# Substitutions in a minibinder against a family I36 peptidase inhibitor

Target, a peptidase inhibitor of family I36 from Barrientosiimonas (possibly a single domain of it): MKIKTVRRTAAAAAVVGAAATGIALAPGAKADSSFTGPNGYISSSCSGSLINSGRLYSSNGTRHSTAQWRLYYSSSNGGTNCLVLNDNIWGSHDMTAAIRYAYNYNDGAKDSGVFANYAGASNLKNAAGRCIGITVSLTEHDGTVYSYNRESFHCG

Starting design, a 68-residue minibinder: QSDEEEQKEFQKLTKEDTKEFEKKFGPQPKGKSMAEVYKAMSPEQKKAYDKMYKKFEKIMEKVYKKYQ

The predicted pose of the binder on its target:
């Protein structure tokens, strides 16, 4: 049963009709919003067991009071890591949940947009025994950006 | 599973406040961020939002503590 079934995604779908030719899409313009590489995909929820979680911080170190990222692992598909960012506040916010192989920004999944409840779930397949990286962010109603970035961890 | 329980508990504890705010000021804006929406709120709406936001912060702190 999904806790976060209400998600309003706009950015990736705005490149309408491009699914037919792929090449006609300008990856840079849409990759900056949301992105999936060869081993990435976006789902409505994570499967597997919770293996890590954390918070978001402003540039001067202030912790966001309600937002929390969560990282799940499943043995499916050669080891799948799944990232979700929960905002736990009323209203829609600019949010990003991105997962990748460590230092490889061309393979993984990034879910970016204006969301009411959560960003993600961003999945990375074939990750057993490989290091991964994550980036999460949320922009508050006063414009403050809260984020967390980890370039390499969970290398088992 | 405990992560789903944490989210369900938060939603349960905030349900009435969310419902009352939306009854008075409308549902969550679709496709617009609160960075934009908050600036357009009247002083009355901002005051009510800030009060609800503060309450949600306290509720989430209790829920996080319970499940950490």
């Amino acid at each position: 049963m999904k806790i976060k079934t209400v998600r309003r995604t706009a950015a990736a779908a705005a490149v309408v009709g491009a699914a037919a030719t792929g090449i006609a899409l300008a990856p840079g313009a849409k990759a900056d919003s949301s992105f999936t590489g060869p081993n990435g995909y976006i789902s409505s929820s994570c499967s597997g067991s919770l293996i890590n979680s954390g918070r978001l911080y402003s540039s001067n170190g202030t912790r966001h009071s309600t937002a929390q990222w969560r990282l799940y692992y499943s043995s499916s598909n050669g080891g799948t890591n799944c990232l979700v960012l929960n905002d736990n506040i009323w209203g829609s916010h600019d949010m990003t949940a991105a997962i990748r192989y460590a230092y490889n920004y061309n393979d993984g999944a990034k879910d970016s947009g204006v969301f009411a409840n959560y960003a993600g779930a961003s999945n990375l397949k074939n990750a057993a025994g490989r290091c991964i990286g994550i980036t999460v962010s949320l922009t508050e109603h006063d414009g403050t950006v809260y984020s967390y970035n980890r370039e390499s961890f969970h290398c088992g | 599973q405990s992560d789903e329980e944490e989210q369900k508990e938060f939603q349960k504890l905030t349900k009435e406040d969310t419902k009352e705010f939306e009854k008075k000021f409308g549902p969550q804006p679709k496709g617009k961020s609160m960075a934009e929406v908050y600036k357009a709120m009247s002083p009355e709406q901002k005051k009510a939002y800030d009060k609800m936001y503060k309450k949600f912060e306290k509720i989430m702190e209790k829920v996080y503590k319970k499940y950490q």

The site combined target strand residues, including Arg70, Asn86 and His93, with loop residues such as Ser65, Thr66, Asn88 through Ser92, and His141. Binder helix 1 ran from target Arg70 past Asn88 to Trp90, and the following loop and helix 2 lay against target residues 90 to 93. Helix 3 reached from the target's Trp90 and His141 to its Arg55.

All structures and outcomes described here came from model predictions, and none from experiment. Each trial was built on and compared with the best design so far, called the template.

## Trial 1: F10Y/Q28Y

F10Y/Q28Y outperformed the starting design in silico and became the template. In binder helix 1, Phe10 had rested against target Asn88, whereas Tyr10 lay on target Thr66 and hydrogen-bonded to the Asn88 backbone. In the binder loop, Tyr28 kept the contacts of Gln28 with target Trp90 and Gly91, and added packing and a backbone hydrogen bond at Ser92. Tyrosine's ring and hydroxyl may suit loops with exposed backbone, but the pose also shifted, and neither substitution could be credited alone.

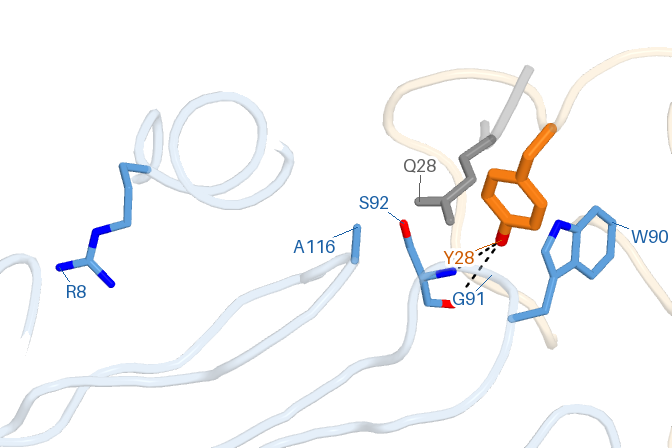
Q28Y near target Trp90, Gly91 and Ser92, with the old side chain in gray, the new one in orange and target residues in blue. Dashes in these pictures mark polar contacts in a single prediction; a bond that most other predictions lack is treated as absent in the text.

## Trial 2: T18E

The predicted effect of T18E was positive, and it was carried forward. Threonine and glutamate at this helix 1 position both leaned on target Trp90, so the contacts did not explain the gain. Glutamate's greater preference for helices may have contributed.

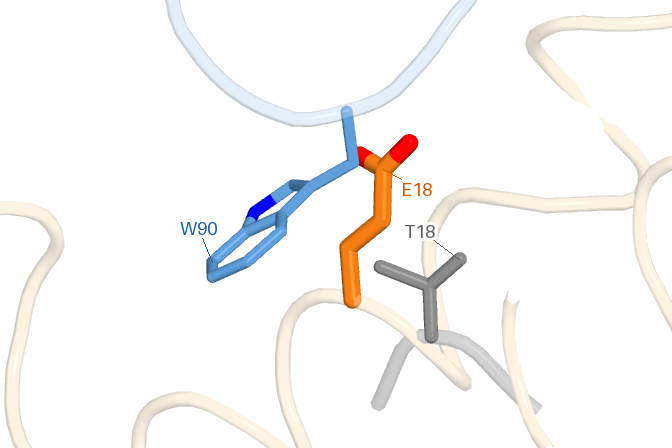
T18E beside target Trp90.

## Trial 3: Q7K

Q7K left the design about as likely to bind, by the model, and was not kept. Gln7 in binder helix 1 had hydrogen-bonded to target Asn86 and Asn88, which lysine only grazed. Amides pair well with one another, but these bonds appeared dispensable.

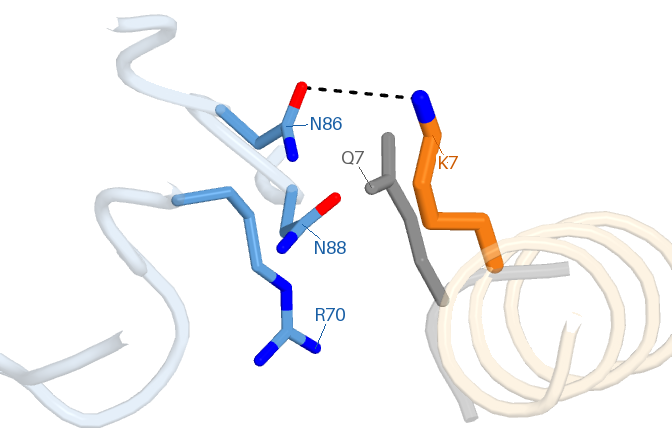
Q7K with target Arg70, Asn86 and Asn88.

## Trial 4: G31M/M52V

G31M/M52V underperformed in silico and was dropped. Binder loop residue 31 only brushed target Val114 as either glycine or methionine, and Val52 in helix 3 still met target Trp90, as Met52 had. The pose moved, and binder Glu22 lost its hold on Trp90. Removing a flexible glycine or placing a short, branched side chain in a helix could each have been responsible.

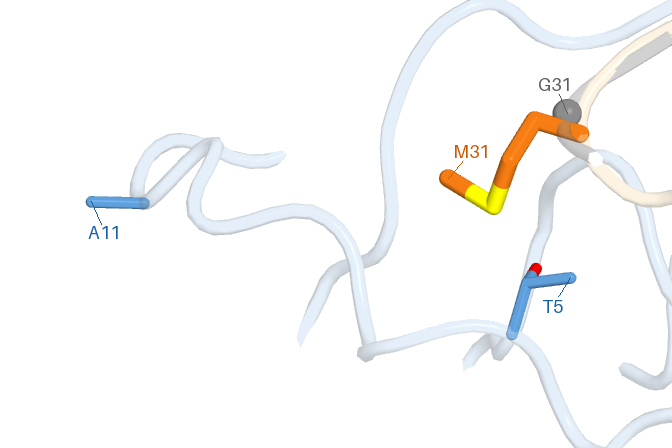
G31M with target Thr5 and Ala11.

## Trial 5: D3T/Y28F

D3T/Y28F was expected neither to help nor to hurt, and the template stood. In binder helix 1, Thr3 gave up the hydrogen bond from Asp3 to target Ser53 and settled against target Arg70 and Tyr72. Binder Phe28 still covered target Trp90 through Ser92 but had no hydroxyl to bond with. Both hydrogen bonds seemed expendable, although the shifted pose brought possible compensation, including a salt bridge from binder Glu61 to target Arg55.

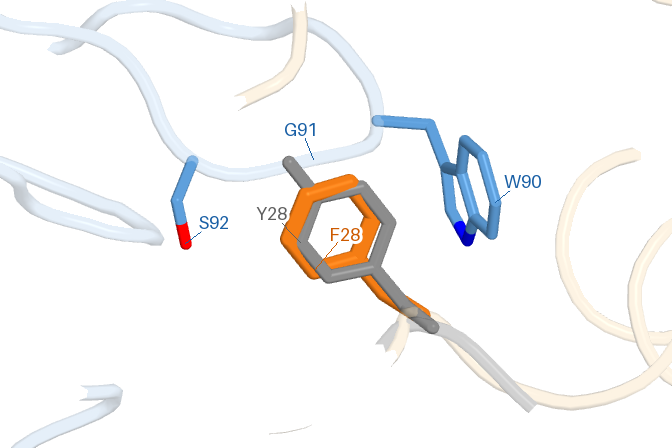
Y28F against target Trp90, Gly91 and Ser92.

## Trial 6: Y64V

Y64V performed on a par with the template in silico and was set aside. Tyr64, late in binder helix 3, had been only loosely in touch with target Arg55 and Arg63, and valine made no lasting contact. The ring apparently contributed little at this edge of the site.

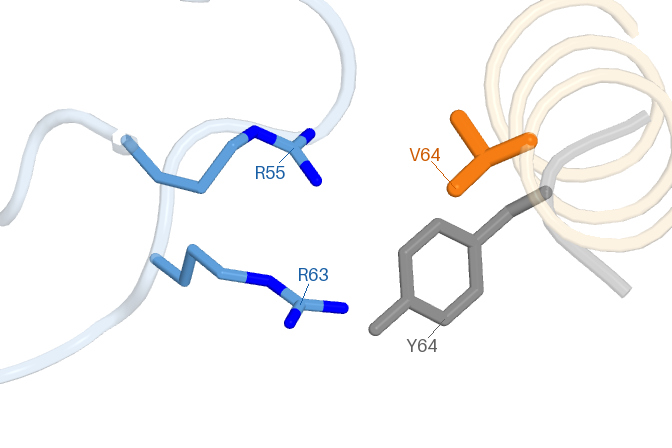
Y64V near target Arg55 and Arg63.

## Trial 7: F21D

F21D made the design less likely to bind, by the model, and was discarded. Phe21 in binder helix 1 had packed against target Trp90, while aspartate had no stable partner. Binder Glu18 and Glu22 also lost Trp90, though Phe25 gained it. A short, charged side chain was probably a poor replacement for a ring beside the broad indole.

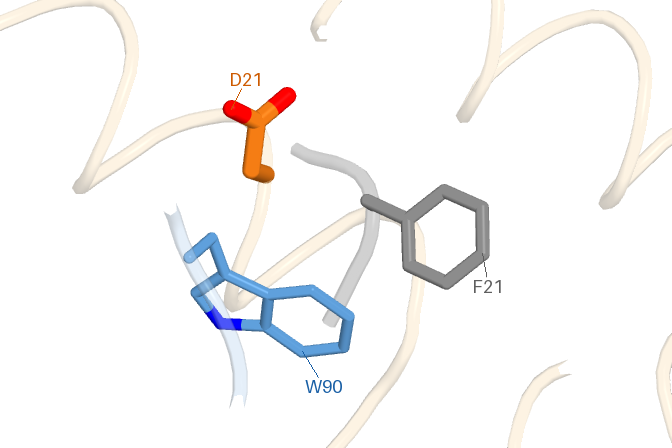
F21D beside target Trp90.

## Trial 8: K30Q

The predicted effect of K30Q was neutral, so Lys30 stayed. Neither side chain at this binder loop position engaged the target consistently. The pose shifted and brought binder Tyr64 onto target Arg55 and Thr66, without net benefit.

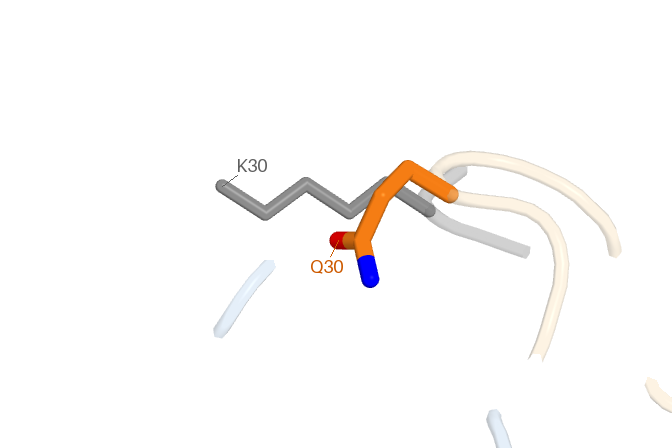
K30Q, with no target residue near enough to be drawn.

## Trial 9: Y38K/Y49N

Y38K/Y49N was expected to hurt severely and was not adopted. Tyr38 in binder helix 2 had lain against target His141, and Tyr49 in helix 3 against both His141 and Trp90. The variant could not be placed reliably, so its contacts were unknown. Loss of aromatic packing around these two target rings was a plausible cause, though the share of each substitution was unresolved.

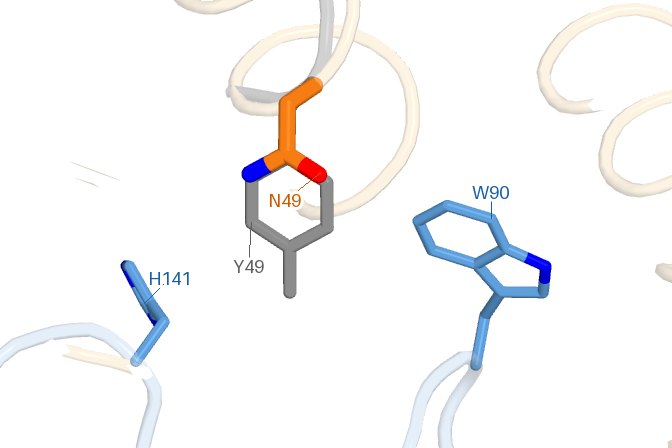
Y49N laid onto the template's pose, with target Trp90 and His141.

## Trial 10: M34H

With M34H, the design was far less likely to bind, by the model, and Met34 was retained. This helix 2 methionine had nestled among target Trp90, His93 and His141 while its backbone hydrogen-bonded to that of target Ser92. The variant had no trustworthy pose. A flexible, nonpolar chain presumably fitted between those rings in a way that a rigid, polar imidazole could not.

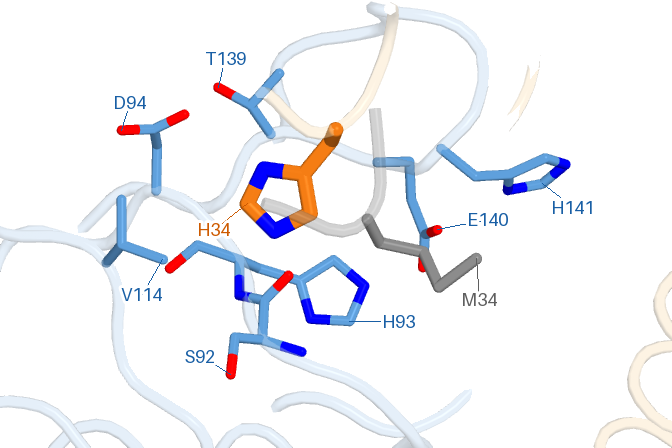
M34H laid onto the template's pose, with nearby target residues including Ser92, His93 and His141.

## Trial 11: Y28D/E57Y

Y28D/E57Y roughly matched the template in silico and was not carried forward. Binder Asp28 still touched target Trp90 and Gly91, kept the bond to the Ser92 backbone and added one to its side chain. In helix 3, Tyr57 rested on target Ser65 as Glu57 had. The pose shifted, and the result suggested that position 28 did not strictly need a ring, at least in this pairing.

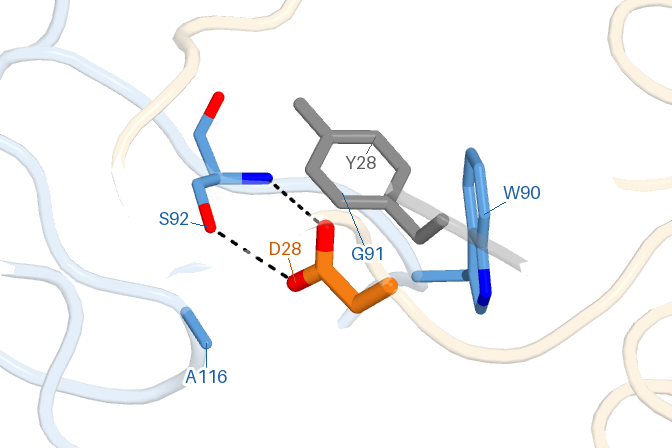
Y28D with target Trp90, Gly91 and Ser92.

## Trial 12: M60T

M60T was expected to make little difference, and the template was unchanged. Threonine in binder helix 3 preserved the contact that methionine had made with target Thr66, so a long side chain seemed unnecessary there.

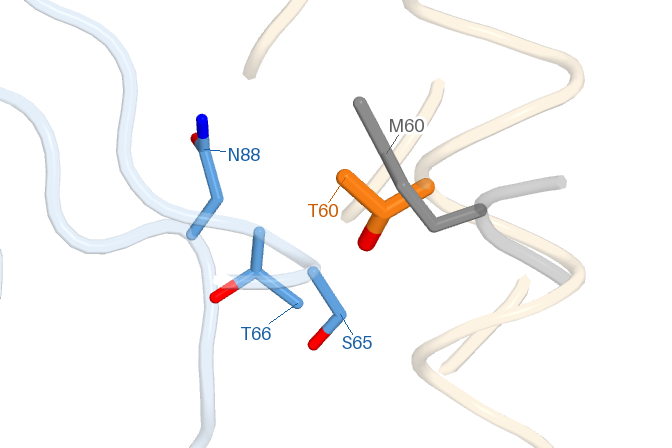
M60T near target Ser65, Thr66 and Asn88.

## Trial 13: T14A

The predicted effect of T14A was strongly positive, and the variant became the template. Thr14 in binder helix 1 had made no persistent target contact, and alanine only skimmed target Asn88 and Ile89. The pose, however, shifted. Binder Glu6 formed a salt bridge with target Arg55, while at target Trp90, binder Asp17 gained packing and Tyr49 a hydrogen bond as Glu18 and Glu22 withdrew. The small, helix-favoring alanine may have let helix 1 seat better, since its own contacts were too faint to explain the gain.

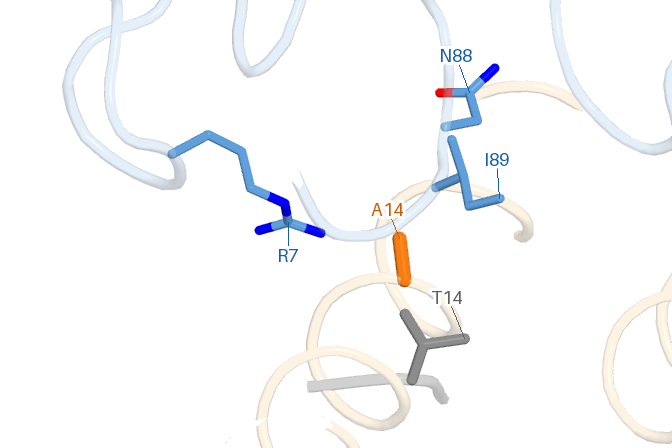
T14A near target Arg7, Asn88 and Ile89.

## Trial 14: E57P

E57P underperformed by a wide margin in silico and was dropped. Binder Glu57 had only grazed target Ser65, so proline's loss of that contact seemed too small a cause. The pose changed, undoing the contacts that binder Glu6, Asp17 and Tyr49 had gained with T14A. Because tyrosine had been tolerated here alongside Y28D, the likelier explanation was that proline, which lacks a backbone NH, distorted helix 3.

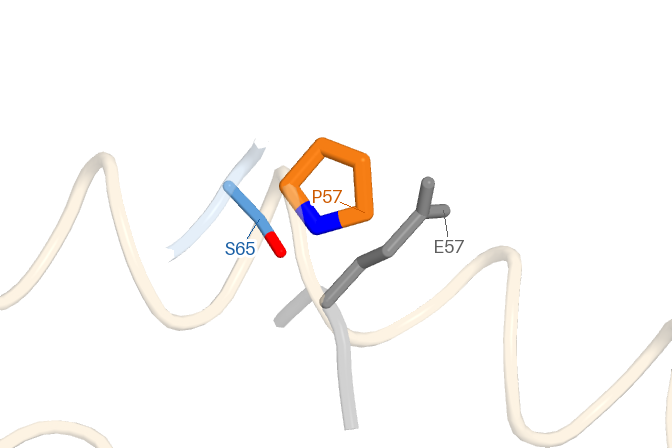
E57P beside target Ser65.

## Trial 15: P29R

P29R was expected to hurt and was not kept. Neither proline nor arginine at this binder loop position held a target contact, yet binder Asp17 and Tyr53 lost their packing on target Trp90, and Tyr49 lost its hydrogen bond there. The effect was probably indirect, with proline's rigidity perhaps helping to shape the loop.

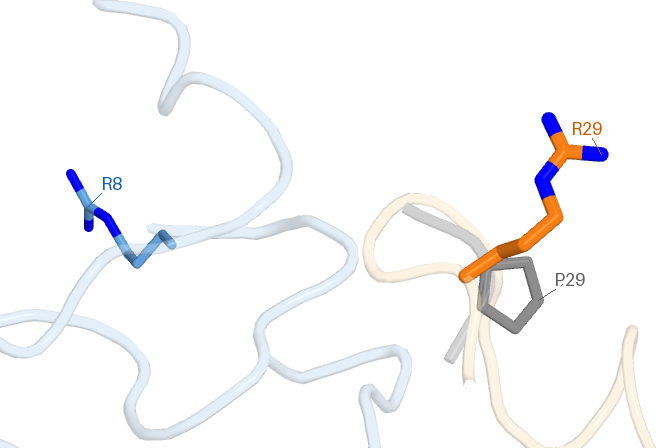
P29R near target Arg8.

## Trial 16: Y38V/Y53N

By the model, Y38V/Y53N was much less likely to bind, and the template stood. Binder Tyr38 had contacted target His141. Tyr53 in helix 3 had spanned target Ile89, Trp90, Glu140 and His141 and hydrogen-bonded to Glu140. No dependable pose emerged, and the smaller side chains probably could not cover this patch. As in trial 9, Tyr38 changed together with another tyrosine, so its own importance remained uncertain.

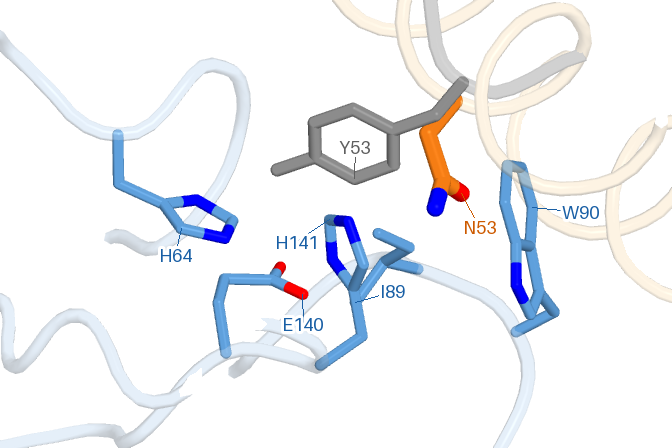
Y53N laid onto the template's pose, with target His64, Ile89, Trp90, Glu140 and His141.

## Trial 17: K15E/E18K

K15E/E18K had a negligible predicted effect and was not adopted. In binder helix 1, position 15 stayed clear of the target with either charge, while Lys18 lay against target Trp90, which Glu18 had only brushed. Binder Tyr49 and Met52 lost their Trp90 contacts, possibly offsetting that gain. A negative charge at position 18 did not appear essential in this pairing.

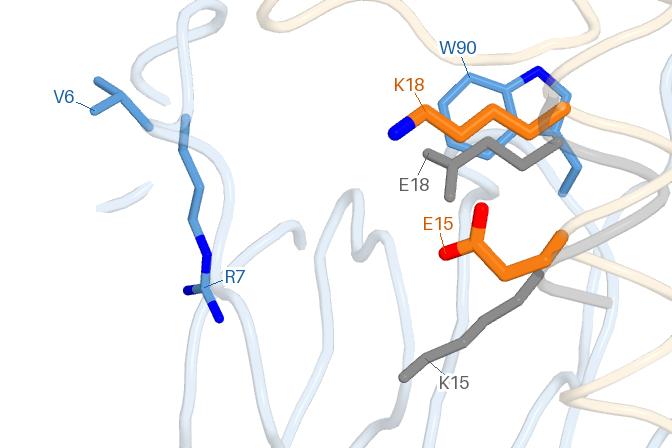
E18K and K15E with target Val6, Arg7 and Trp90.

## The final design

The best design came from trial 13 and carried F10Y/T14A/T18E/Q28Y. It far outperformed the starting design in silico, and its interface was predicted with confidence.

Final sequence: QSDEEEQKEYQKLAKEDEKEFEKKFGPYPKGKSMAEVYKAMSPEQKKAYDKMYKKFEKIMEKVYKKYQ

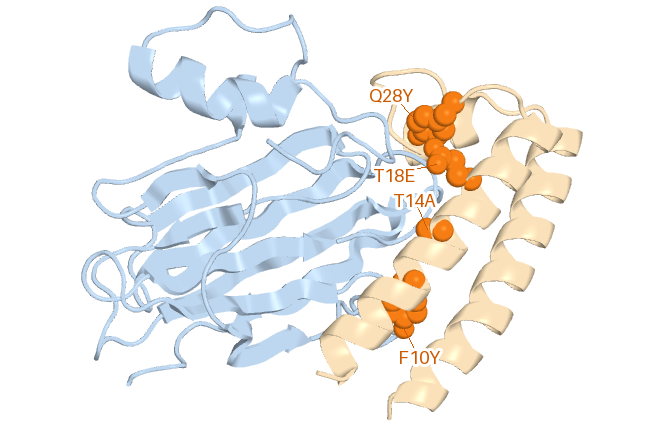
The whole final complex, with the target in pale blue, the binder in pale orange and the side chains that differ from the start as orange spheres.

## What this target wants from a binder

The predictions favored aromatic and nonpolar packing around target Trp90 and His141. Single substitutions supported an aromatic ring at binder position 21 and a flexible, nonpolar methionine at 34. Binder Tyr38, Tyr49 and Tyr53 completed this patch, with Tyr53 also bonding to target Glu140, although the evidence for them came only from paired substitutions.

In binder helix 1, the model preferred small alanine at 14 and glutamate at 18 over threonine. Tyrosines at 10 and 28 were favored as a pair, though 28 also accepted phenylalanine or aspartate alongside other changes. Binder positions 7, 30, 60 and 64 each tolerated the one alternative tried.

The predictions argued against aspartate at binder position 21, histidine at 34, replacing the core tyrosines in pairs with nonaromatic residues, and the G31M/M52V combination. They also disfavored putting proline into helix 3 or exchanging loop Pro29 for arginine, which suggested that the binder's shape mattered even where its side chains hardly met the target.